# Side-chain replacements in a minibinder against a Pedobacter sigma factor

The target is an RNA polymerase sigma-70 factor (ECF subfamily) from Pedobacter, or possibly one domain of it.

Target sequence: MVSNHKTDKQLLEALCLGDETAFRNLFNRHWEALFAFVSRMVGEDEQARDIVQNTFIVVWKNRNQLIIGDSLMPYLIKVARNETISLFRKNKVRLDGMELLARDLHAVENPENLFITKELNATIEVEMIKMPMSMKKCFQLSRYENKSIRDIAKELSLSEQTVKNNISEALNRLRKRIKLT

Starting binder sequence: SESPAERLVRRLARRNKARKRSSLKDLIEANREEFLAFFSSEDSSDDESQDELIDLLSEQFGGKDLSAFKAMRSGFPGFSAREYLRQLIRLAE

Predicted structure:
């Protein structure tokens, strides 16, 4: 086997099974891009390095409970922004900057890559119980089985537009409950 | 002879016996100056000495999963002793 390029999801799964090399690979893949992003927010290299380190420590500590889509980067950005807000509060930085970061956290949400922590998973389960069955099935097939709109429509005997509407409404309900909007 | 990492861990173990049991985080914070000296000393600041320290802490003081320390070190430019200490404390939490 000459090489095996693993996805972020595959690397996270390997990490959960105890493969510490997988964590090194995730870190090496993403830290420069994350550092560049954080550096624009804080403007000081030591603080940026600290935030990047803390962000990956969060990944490390939550590795057994973390669910991601195609890339770890959206999760990393969300955690890094939260760490930056926490740093600004600790250093008594003006709240105007923190309000802009909070607004940007809503903007970086990707409906296709909804991530879940242990705390968020319990919240998502409660909201899914409340959903009409058709909406719940559309959301589950889209997010957990990665099926296309067309395939979901075929499986459930629904139009593609109905599937799109169900997924959009499911995401809207989840955003409202977990404060992503 | 005794490596710098072994010496530090031995001192920590002795102090931990002389105090009520502390978390690894609390023990590291109570001994900040010795950890800073370890991470800044030419005798002990190299990657091999740091790896030995991480392994000994994990074995001796409660099986905390500190292996991320090694992984993150390999990706960044060299850290200051203060940065290494902050990282270690965060991992020990």
């Amino acid at each position: 086997m000459v090489s095996n390029h693993k996805t972020d999801k595959q690397l996270l799964e390997a990490l959960c099974l105890g493969d510490e090399t997988a964590f090194r690979n995730l870190f090496n893949r993403h830290w420069e891009a994350l550092f560049a992003f954080v550096s624009r927010m804080v403007g000081e290299d030591e603080q940026a390095r600290d935030i990047v380190q803390n962000t990956f420590i969060v990944v490390w500590k939550n590795r057994n409970q973390l669910i991601i889509g195609d890339s770890l980067m959206p999760y990393l950005i969300k955690v890094a922004r939260n760490e930056t807000i926490s740093l600004f509060r600790k250093n008594k930085v003006r709240l105007d900057g923190m309000e802009l970061l909070a607004r940007d956290l809503h903007a970086v949400e990707n409906p296709e890559n909804l991530f879940i922590t242990k705390e968020l998973n319990a919240t998502i389960e409660v909201e899914m119980i409340k959903m009409p069955m058709s909406m719940k099935k559309c959301f589950q097939l889209s997010r957990y089985e990665n099926k296309s709109i067309r395939d979901i429509a075929k499986e459930l005997s629904l139009s593609e537009q109905t599937v799109k509407n169900n997924i959009s409404e499911a995401l809207n309900r989840l955003r409202k409950r977990i404060k992503l909007t | 002879s005794e490596s710098p990492a072994e010496r530090l861990v031995r001192r920590l173990a002795r102090r931990n016996k002389a105090r009520k049991r502390s978390s690894l985080k609390d023990l590291i914070e109570a001994n900040r100056e010795e950890f800073l000296a370890f991470f800044s000393s030419e005798d002990s600041s190299d990657d091999e000495s740091q790896d030995e320290l991480i392994d000994l802490l994990s074995e001796q003081f409660g099986g905390k999963d500190l292996s991320a320390f090694k992984a993150m070190r390999s990706g960044f430019p060299g850290f200051s002793a203060r940065e290494y200490l902050r990282q270690l404390i965060r991992l020990a939490e």

All structures and outcomes here are computed predictions, with nothing measured in the lab.

1. The binder first receives Ser74Gln and Gly75Met, and its predicted binding is far weaker than that of the parent, meaning the best design so far. Both original residues sit in helix 4, where Ser74 grazes the target's Arg24 and Asn28, and Gly75 its Phe27, Asn28 and Trp31. The variant cannot be placed reliably, perhaps because the longer side chains lack room. The starting design remains the parent.

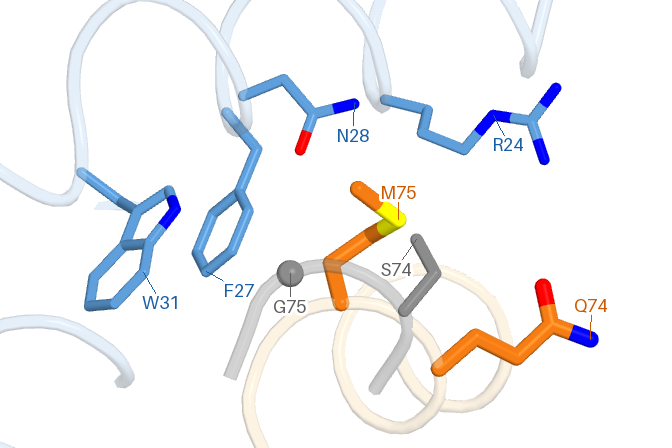
Ser74Gln and Gly75Met, old side chains gray and new ones orange, with target Arg24, Phe27, Asn28 and Trp31 in blue. Only one of the repeated predictions is pictured each time, with dashes for its possible hydrogen bonds; the description keeps to bonds found in a majority of the models.

2. The variant with Arg90His and Leu91Asp is predicted to bind far less strongly. In the parent's helix 5, Arg90 hydrogen-bonds to the target's Asn54 and has a backbone hydrogen bond with its Lys61, while Leu91 rests on its Ile57. No dependable complex emerges. A carboxylate against isoleucine should be costly, although the shorter reach of histidine could matter too.

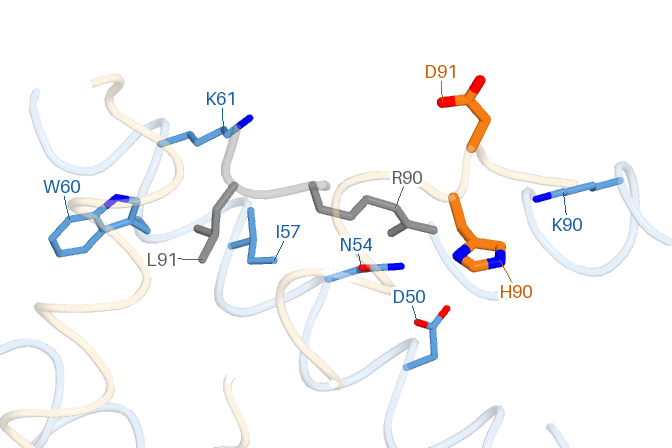
Arg90His and Leu91Asp overlaid on the parent's pose, with target Asp50, Asn54, Ile57, Trp60, Lys61 and Lys90.

3. Lys70Tyr with Glu83Pro should come out far behind the parent. The binder's Lys70 only brushes the target's Arg24, but its Glu83 forms a salt bridge with target Arg49, despite lying near the like charge of target Glu46. Proline removes that bridging charge and may distort helix 5, which could explain why the variant finds no convincing position.

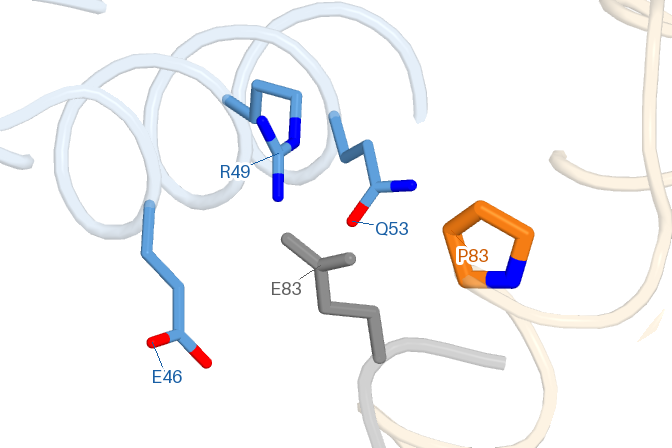
Glu83Pro overlaid on the parent's pose, with target Glu46, Arg49 and Gln53.

4. After Gly75Ile and Leu91Phe, predicted affinity is sharply reduced. Both replacements add bulk, one beside the target's Phe27 and Trp31, the other on its Ile57. The modelled complex is too uncertain to show new contacts. As in round 1, Gly75 has been enlarged, which casts suspicion on that position without isolating it.

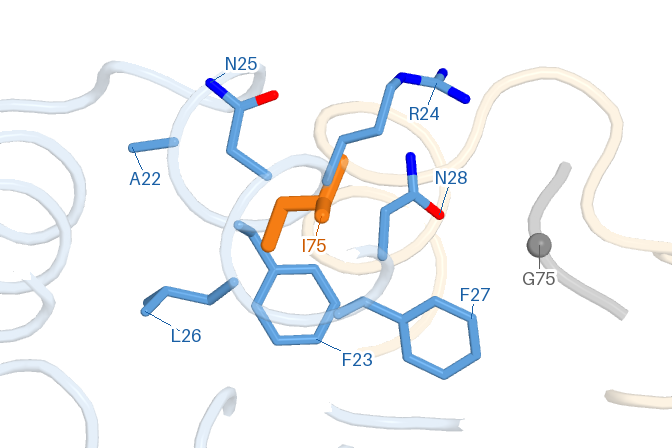
Gly75Ile overlaid on the parent's pose, with the target stretch from Ala22 to Asn28.

5. With Ser67Lys and Leu91Trp, computed binding is on par with that of the parent. In helix 4, Lys67 trades serine's hydrogen bond to the target's Glu20 for a salt bridge. Trp91 keeps leucine's contact with target Ile57, spreads onto Phe23 and Trp60, and hydrogen-bonds to Gln53. A large ring evidently fits here, but losses elsewhere, including the salt bridge from binder Asp65 to target Arg63, may offset the gains. Neither replacement is kept.

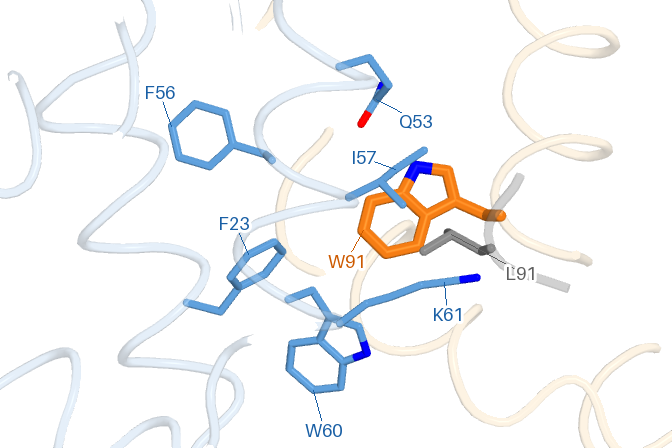
Leu91Trp with target Phe23, Gln53, Ile57 and Trp60.

6. The Phe76Ala and Gln87Phe variant is expected to bind less strongly. Phe76, in the loop between helices 4 and 5, lies against the target's Phe27, Trp31, Arg49 and Val52, of which alanine reaches only Phe27. Phe87 settles onto target Gln53 and Ile57, which glutamine had only skimmed, but this apparently cannot make up for the loop's lost packing.

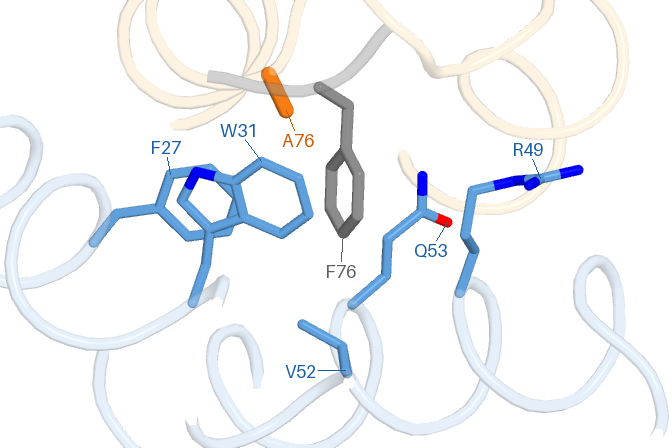
Phe76Ala with target Phe27, Trp31, Arg49 and Val52.

7. Ala68Phe with Arg90Glu should fall far behind the parent. Ala68, in helix 4, is tucked against the target's Phe23 and Trp60, where a ring may not fit. Glu90 reverses the charge of the residue that engaged target Asn54. Either could disrupt binding, and there is no trustworthy model of the complex to choose between them.

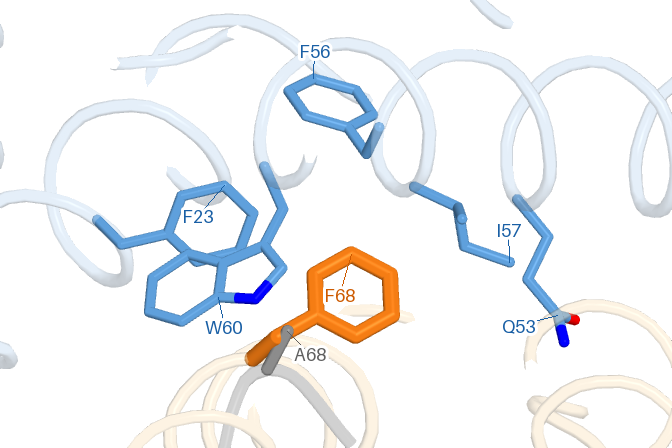
Ala68Phe with target Phe23, Phe56, Ile57 and Trp60.

8. Predicted affinity after Phe79Gly and Gln87Met is improved. Glycine gives up the ring that lay on the target's Arg49 and Gln53, while Met87 now presses against that glutamine. The binder's Phe76 and Pro77 gain backbone hydrogen bonds with target Arg49, and its Glu83 no longer crowds target Glu46. Glycine may let the loop settle closer, though the two effects cannot be separated. This variant becomes the parent.

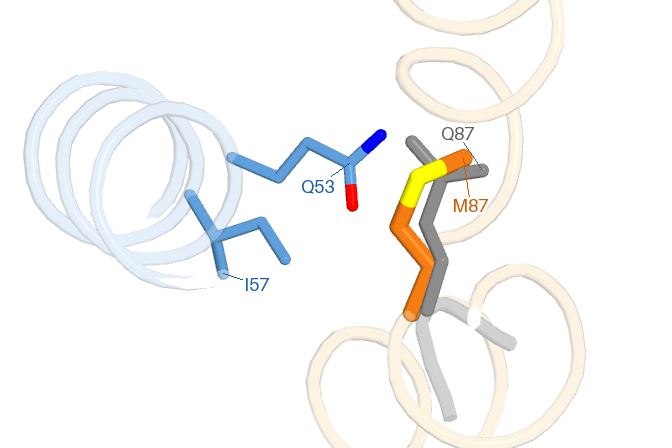
Gln87Met with target Gln53 and Ile57.

9. Next come Glu42Pro and Phe76Met, and modelled binding is stronger than that of the parent. Binder position 42 lies in a loop with no lasting target contact before or after. Met76 still lies against the target's Phe27, Trp31 and Arg49 and keeps the backbone hydrogen bond, but lacks the ring's contacts with target Phe35, Val52 and Gln53. The contacts do not explain the gain. Both replacements pass into the new parent.

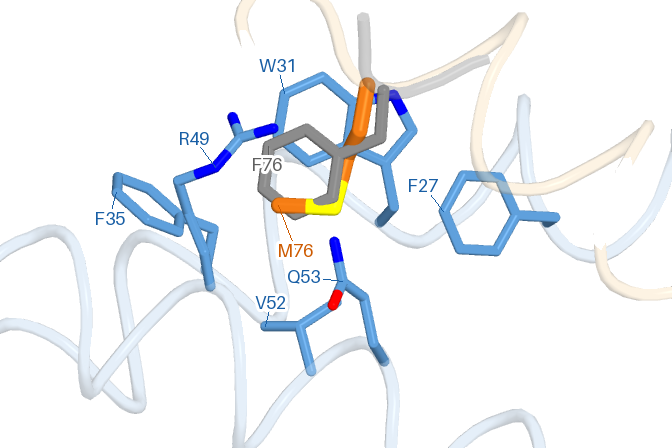
Phe76Met with target Phe27, Trp31, Phe35, Arg49, Val52 and Gln53.

10. The Met76Gly and Gly79Ile variant is predicted to bind less strongly. Where methionine covered the target's Phe27, Trp31 and Arg49, glycine only grazes Trp31. Ile79 offers little in return, scarcely reaching target Arg49. Taken with round 6, this suggests that binder position 76 needs a substantial hydrophobic side chain.

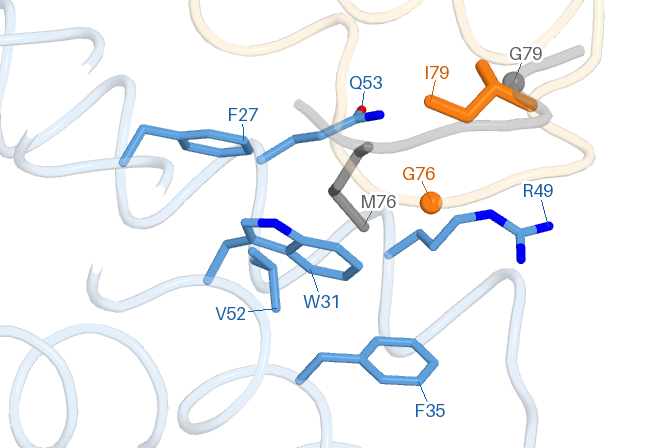
Met76Gly and Gly79Ile with target Phe27, Trp31 and Arg49.

11. Asp65Glu with Glu83Lys should trail the parent by a wide margin. In the loop before helix 4, Glu65 preserves aspartate's backbone hydrogen bond with the target's Trp60 and its salt bridge to Arg63. Lys83 loses glutamate's salt bridge to target Arg49 and hydrogen bond to Gln53, and the backbone bond between binder Met76 and that arginine goes too. The charge reversal looks the likelier cause.

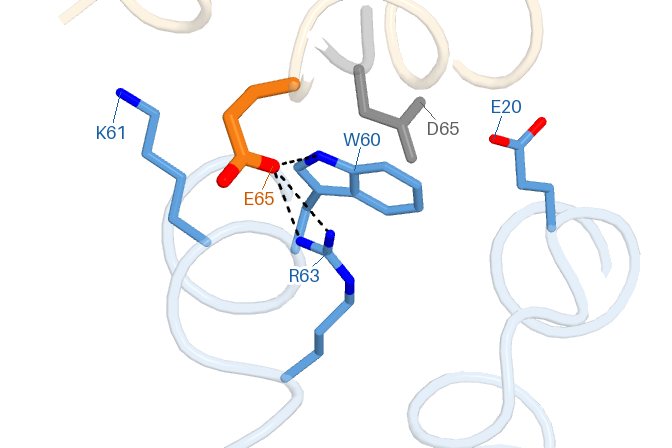
Asp65Glu with target Glu20, Trp60, Lys61 and Arg63.

12. After Met72Leu and Met76Ala, computed affinity is greatly reduced. Met72 reaches from helix 4 to the target's Phe23, Phe27, Gln53 and Ile57, and leucine covers similar ground, exchanging Gln53 for Phe56. Ala76 leaves target Phe27 and Trp31, and binder Gly75 loses its backbone hydrogen bond with that tryptophan. Shortening residue 76 again seems costly, although branched leucine may add to the damage.

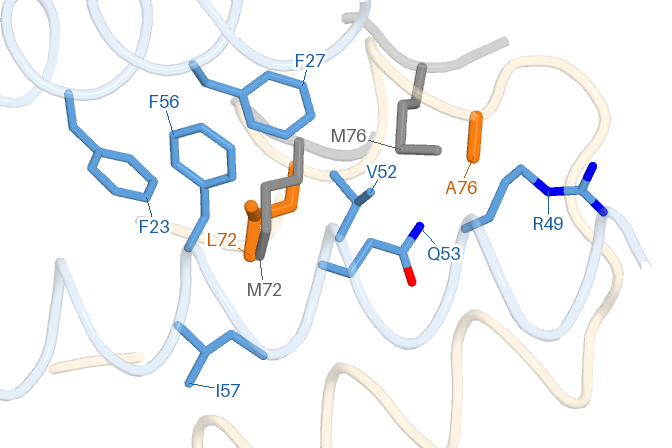
Met72Leu and Met76Ala with target Phe23, Phe27, Arg49, Gln53, Phe56 and Ile57.

13. For Ala71Arg with Gly79Phe, predicted binding is much weaker than the parent's. Ala71, in helix 4, sits against the target's Phe23 and Arg24. Arginine gains a salt bridge to target Glu20 but brings its positive charge next to Arg24. The restored Phe79 hardly meets target Gln53, and binder Met76 loses its backbone bond with target Arg49. Repulsion and a less pliable loop are both plausible causes.

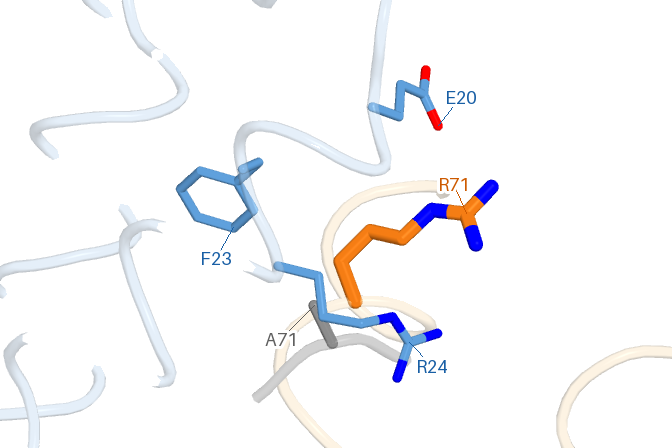
Ala71Arg with target Glu20, Phe23 and Arg24.

14. The Lys70Arg and Gly75Pro variant is expected to bind far less strongly. Arg70 makes a salt bridge to the target's Glu20 that lysine lacked. Pro75 leans on target Phe27 and Trp31 but forfeits glycine's backbone hydrogen bond with Trp31. The binder's Ser74 and Glu83 also lose their hydrogen bonds to target Arg24 and Gln53, respectively, suggesting that proline disturbs how this whole segment sits.

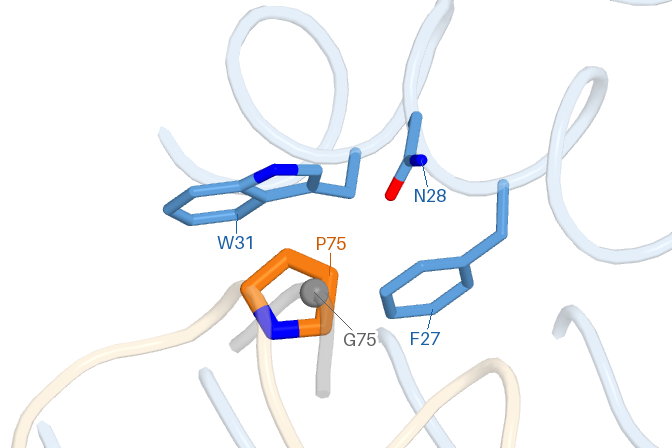
Gly75Pro with target Phe27, Asn28 and Trp31.

15. Gly75Ile with Leu91Tyr should come out far behind the parent. Tyr91 adds the target's Trp60 to the existing Ile57 contact. Ile75 contacts target Arg24, Phe27 and Trp31, but glycine's backbone hydrogen bond is gone, and binder Ala71 comes away from target Phe23 and Arg24. Since a ring at position 91 was tolerated in round 5, isoleucine propping helix 4 off the surface is the more likely explanation.

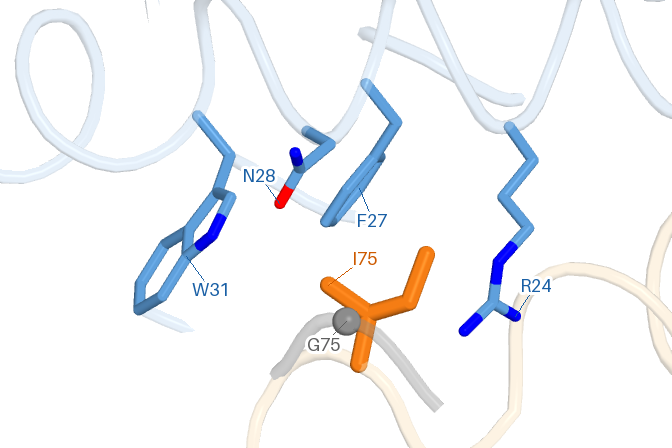
Gly75Ile with target Arg24, Phe27, Asn28 and Trp31.

16. Modelled affinity after Gly75Asn and Glu93Tyr is reduced. Asn75 touches the target's Phe27 and Asn28 and retains the backbone hydrogen bond with Trp31, which may be why the loss is smaller than in earlier rounds that replaced this glycine. At the binder's C-terminus, both residue 93 and Arg90 lose their backbone hydrogen bonds with target Lys61, so either replacement could be responsible.

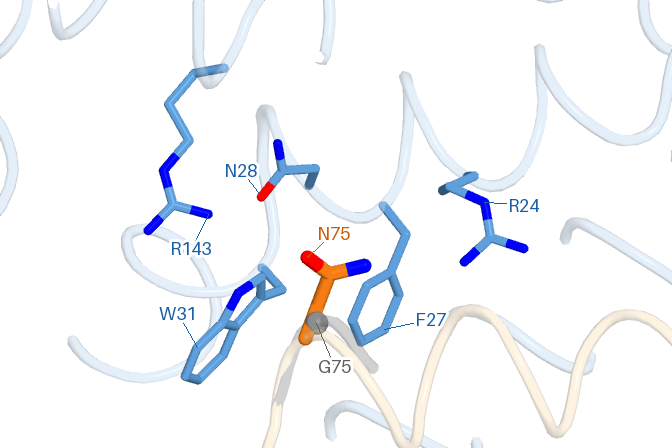
Gly75Asn with target Arg24, Phe27, Asn28 and Trp31.

17. With Ser67Arg and Met72Ser, predicted binding is far weaker than that of the parent. Ser72 makes a backbone hydrogen bond with the target's Gln53 but abandons methionine's packing against Phe23, Phe27 and Ile57. Arg67 lacks serine's hydrogen bond to target Glu20 and approaches the like charge of Arg63. Vacating the hydrophobic patch probably matters most, with repulsion perhaps adding to it.

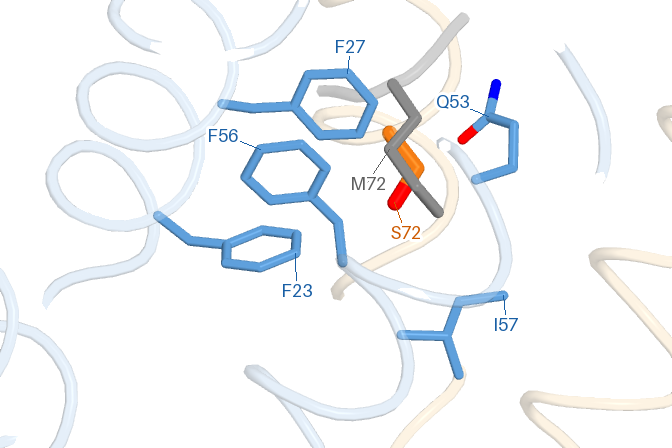
Met72Ser with target Phe23, Phe27, Gln53, Phe56 and Ile57.

18. The Met72Ala and Glu93Tyr variant is predicted to bind much less strongly. Ala72 scarcely reaches the target's Phe23 and Phe27, and Tyr93 again lacks the backbone bond with target Lys61. Round 16 put Glu93Tyr into the same parent with a smaller loss, which points to the missing methionine side chain as a substantial cost.

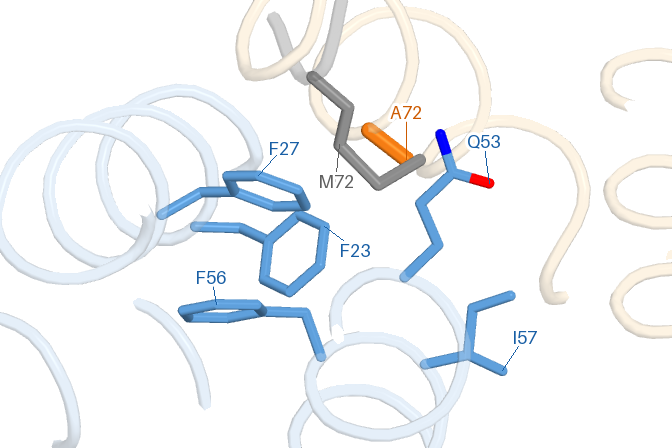
Met72Ala with target Phe23, Phe27, Gln53, Phe56 and Ile57.

The best design overall comes from round 9 and carries Glu42Pro, Phe76Met, Phe79Gly and Gln87Met. It is predicted to bind far better than the starting design, and its interface is modelled with confidence.

Final binder sequence: SESPAERLVRRLARRNKARKRSSLKDLIEANREEFLAFFSSPDSSDDESQDELIDLLSEQFGGKDLSAFKAMRSGMPGGSAREYLRMLIRLAE

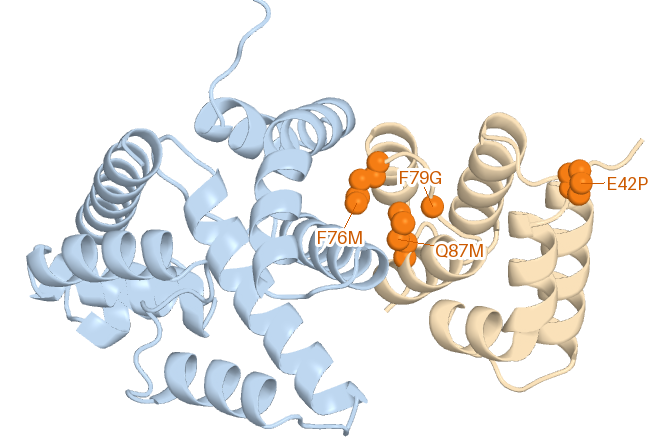
The final complex, with the target pale blue, the binder pale orange and the side chains that differ from the start as orange spheres.

The predictions favor a binder that covers the target's hydrophobic surface of Phe23, Phe27, Trp31, Ile57 and Trp60 using helices 4 and 5 and the loop between them. Long nonpolar side chains suit binder positions 72 and 76, both methionine in the best design, and position 91 takes leucine or, apparently, tryptophan. Small residues are favored where helix 4 runs close to the target, at Ala68, Ala71 and especially Gly75. Gly79 with Met87 is favored as a pair, as is Pro42 with Met76.

Around this core, the favored polar contacts join binder Asp65 to target Trp60 and Arg63, binder Ser67 to target Glu20, and binder Glu83 to target Arg49, which also hydrogen-bonds with the loop. The binder's Arg86 pairs with the target's Glu46 and Asp50, while its Arg90 and Glu93 between them hold target Asn54 and Lys61.

The predictions argue against shortening binder residues 72 or 76, enlarging the small positions, putting proline in the contact helices, reversing the charge at 83 or 90, or placing an acid at 91. Added contacts alone do not ensure better predicted binding, particularly when backbone hydrogen bonds are lost in exchange. Because every round changes two residues, these preferences for single positions remain inferences.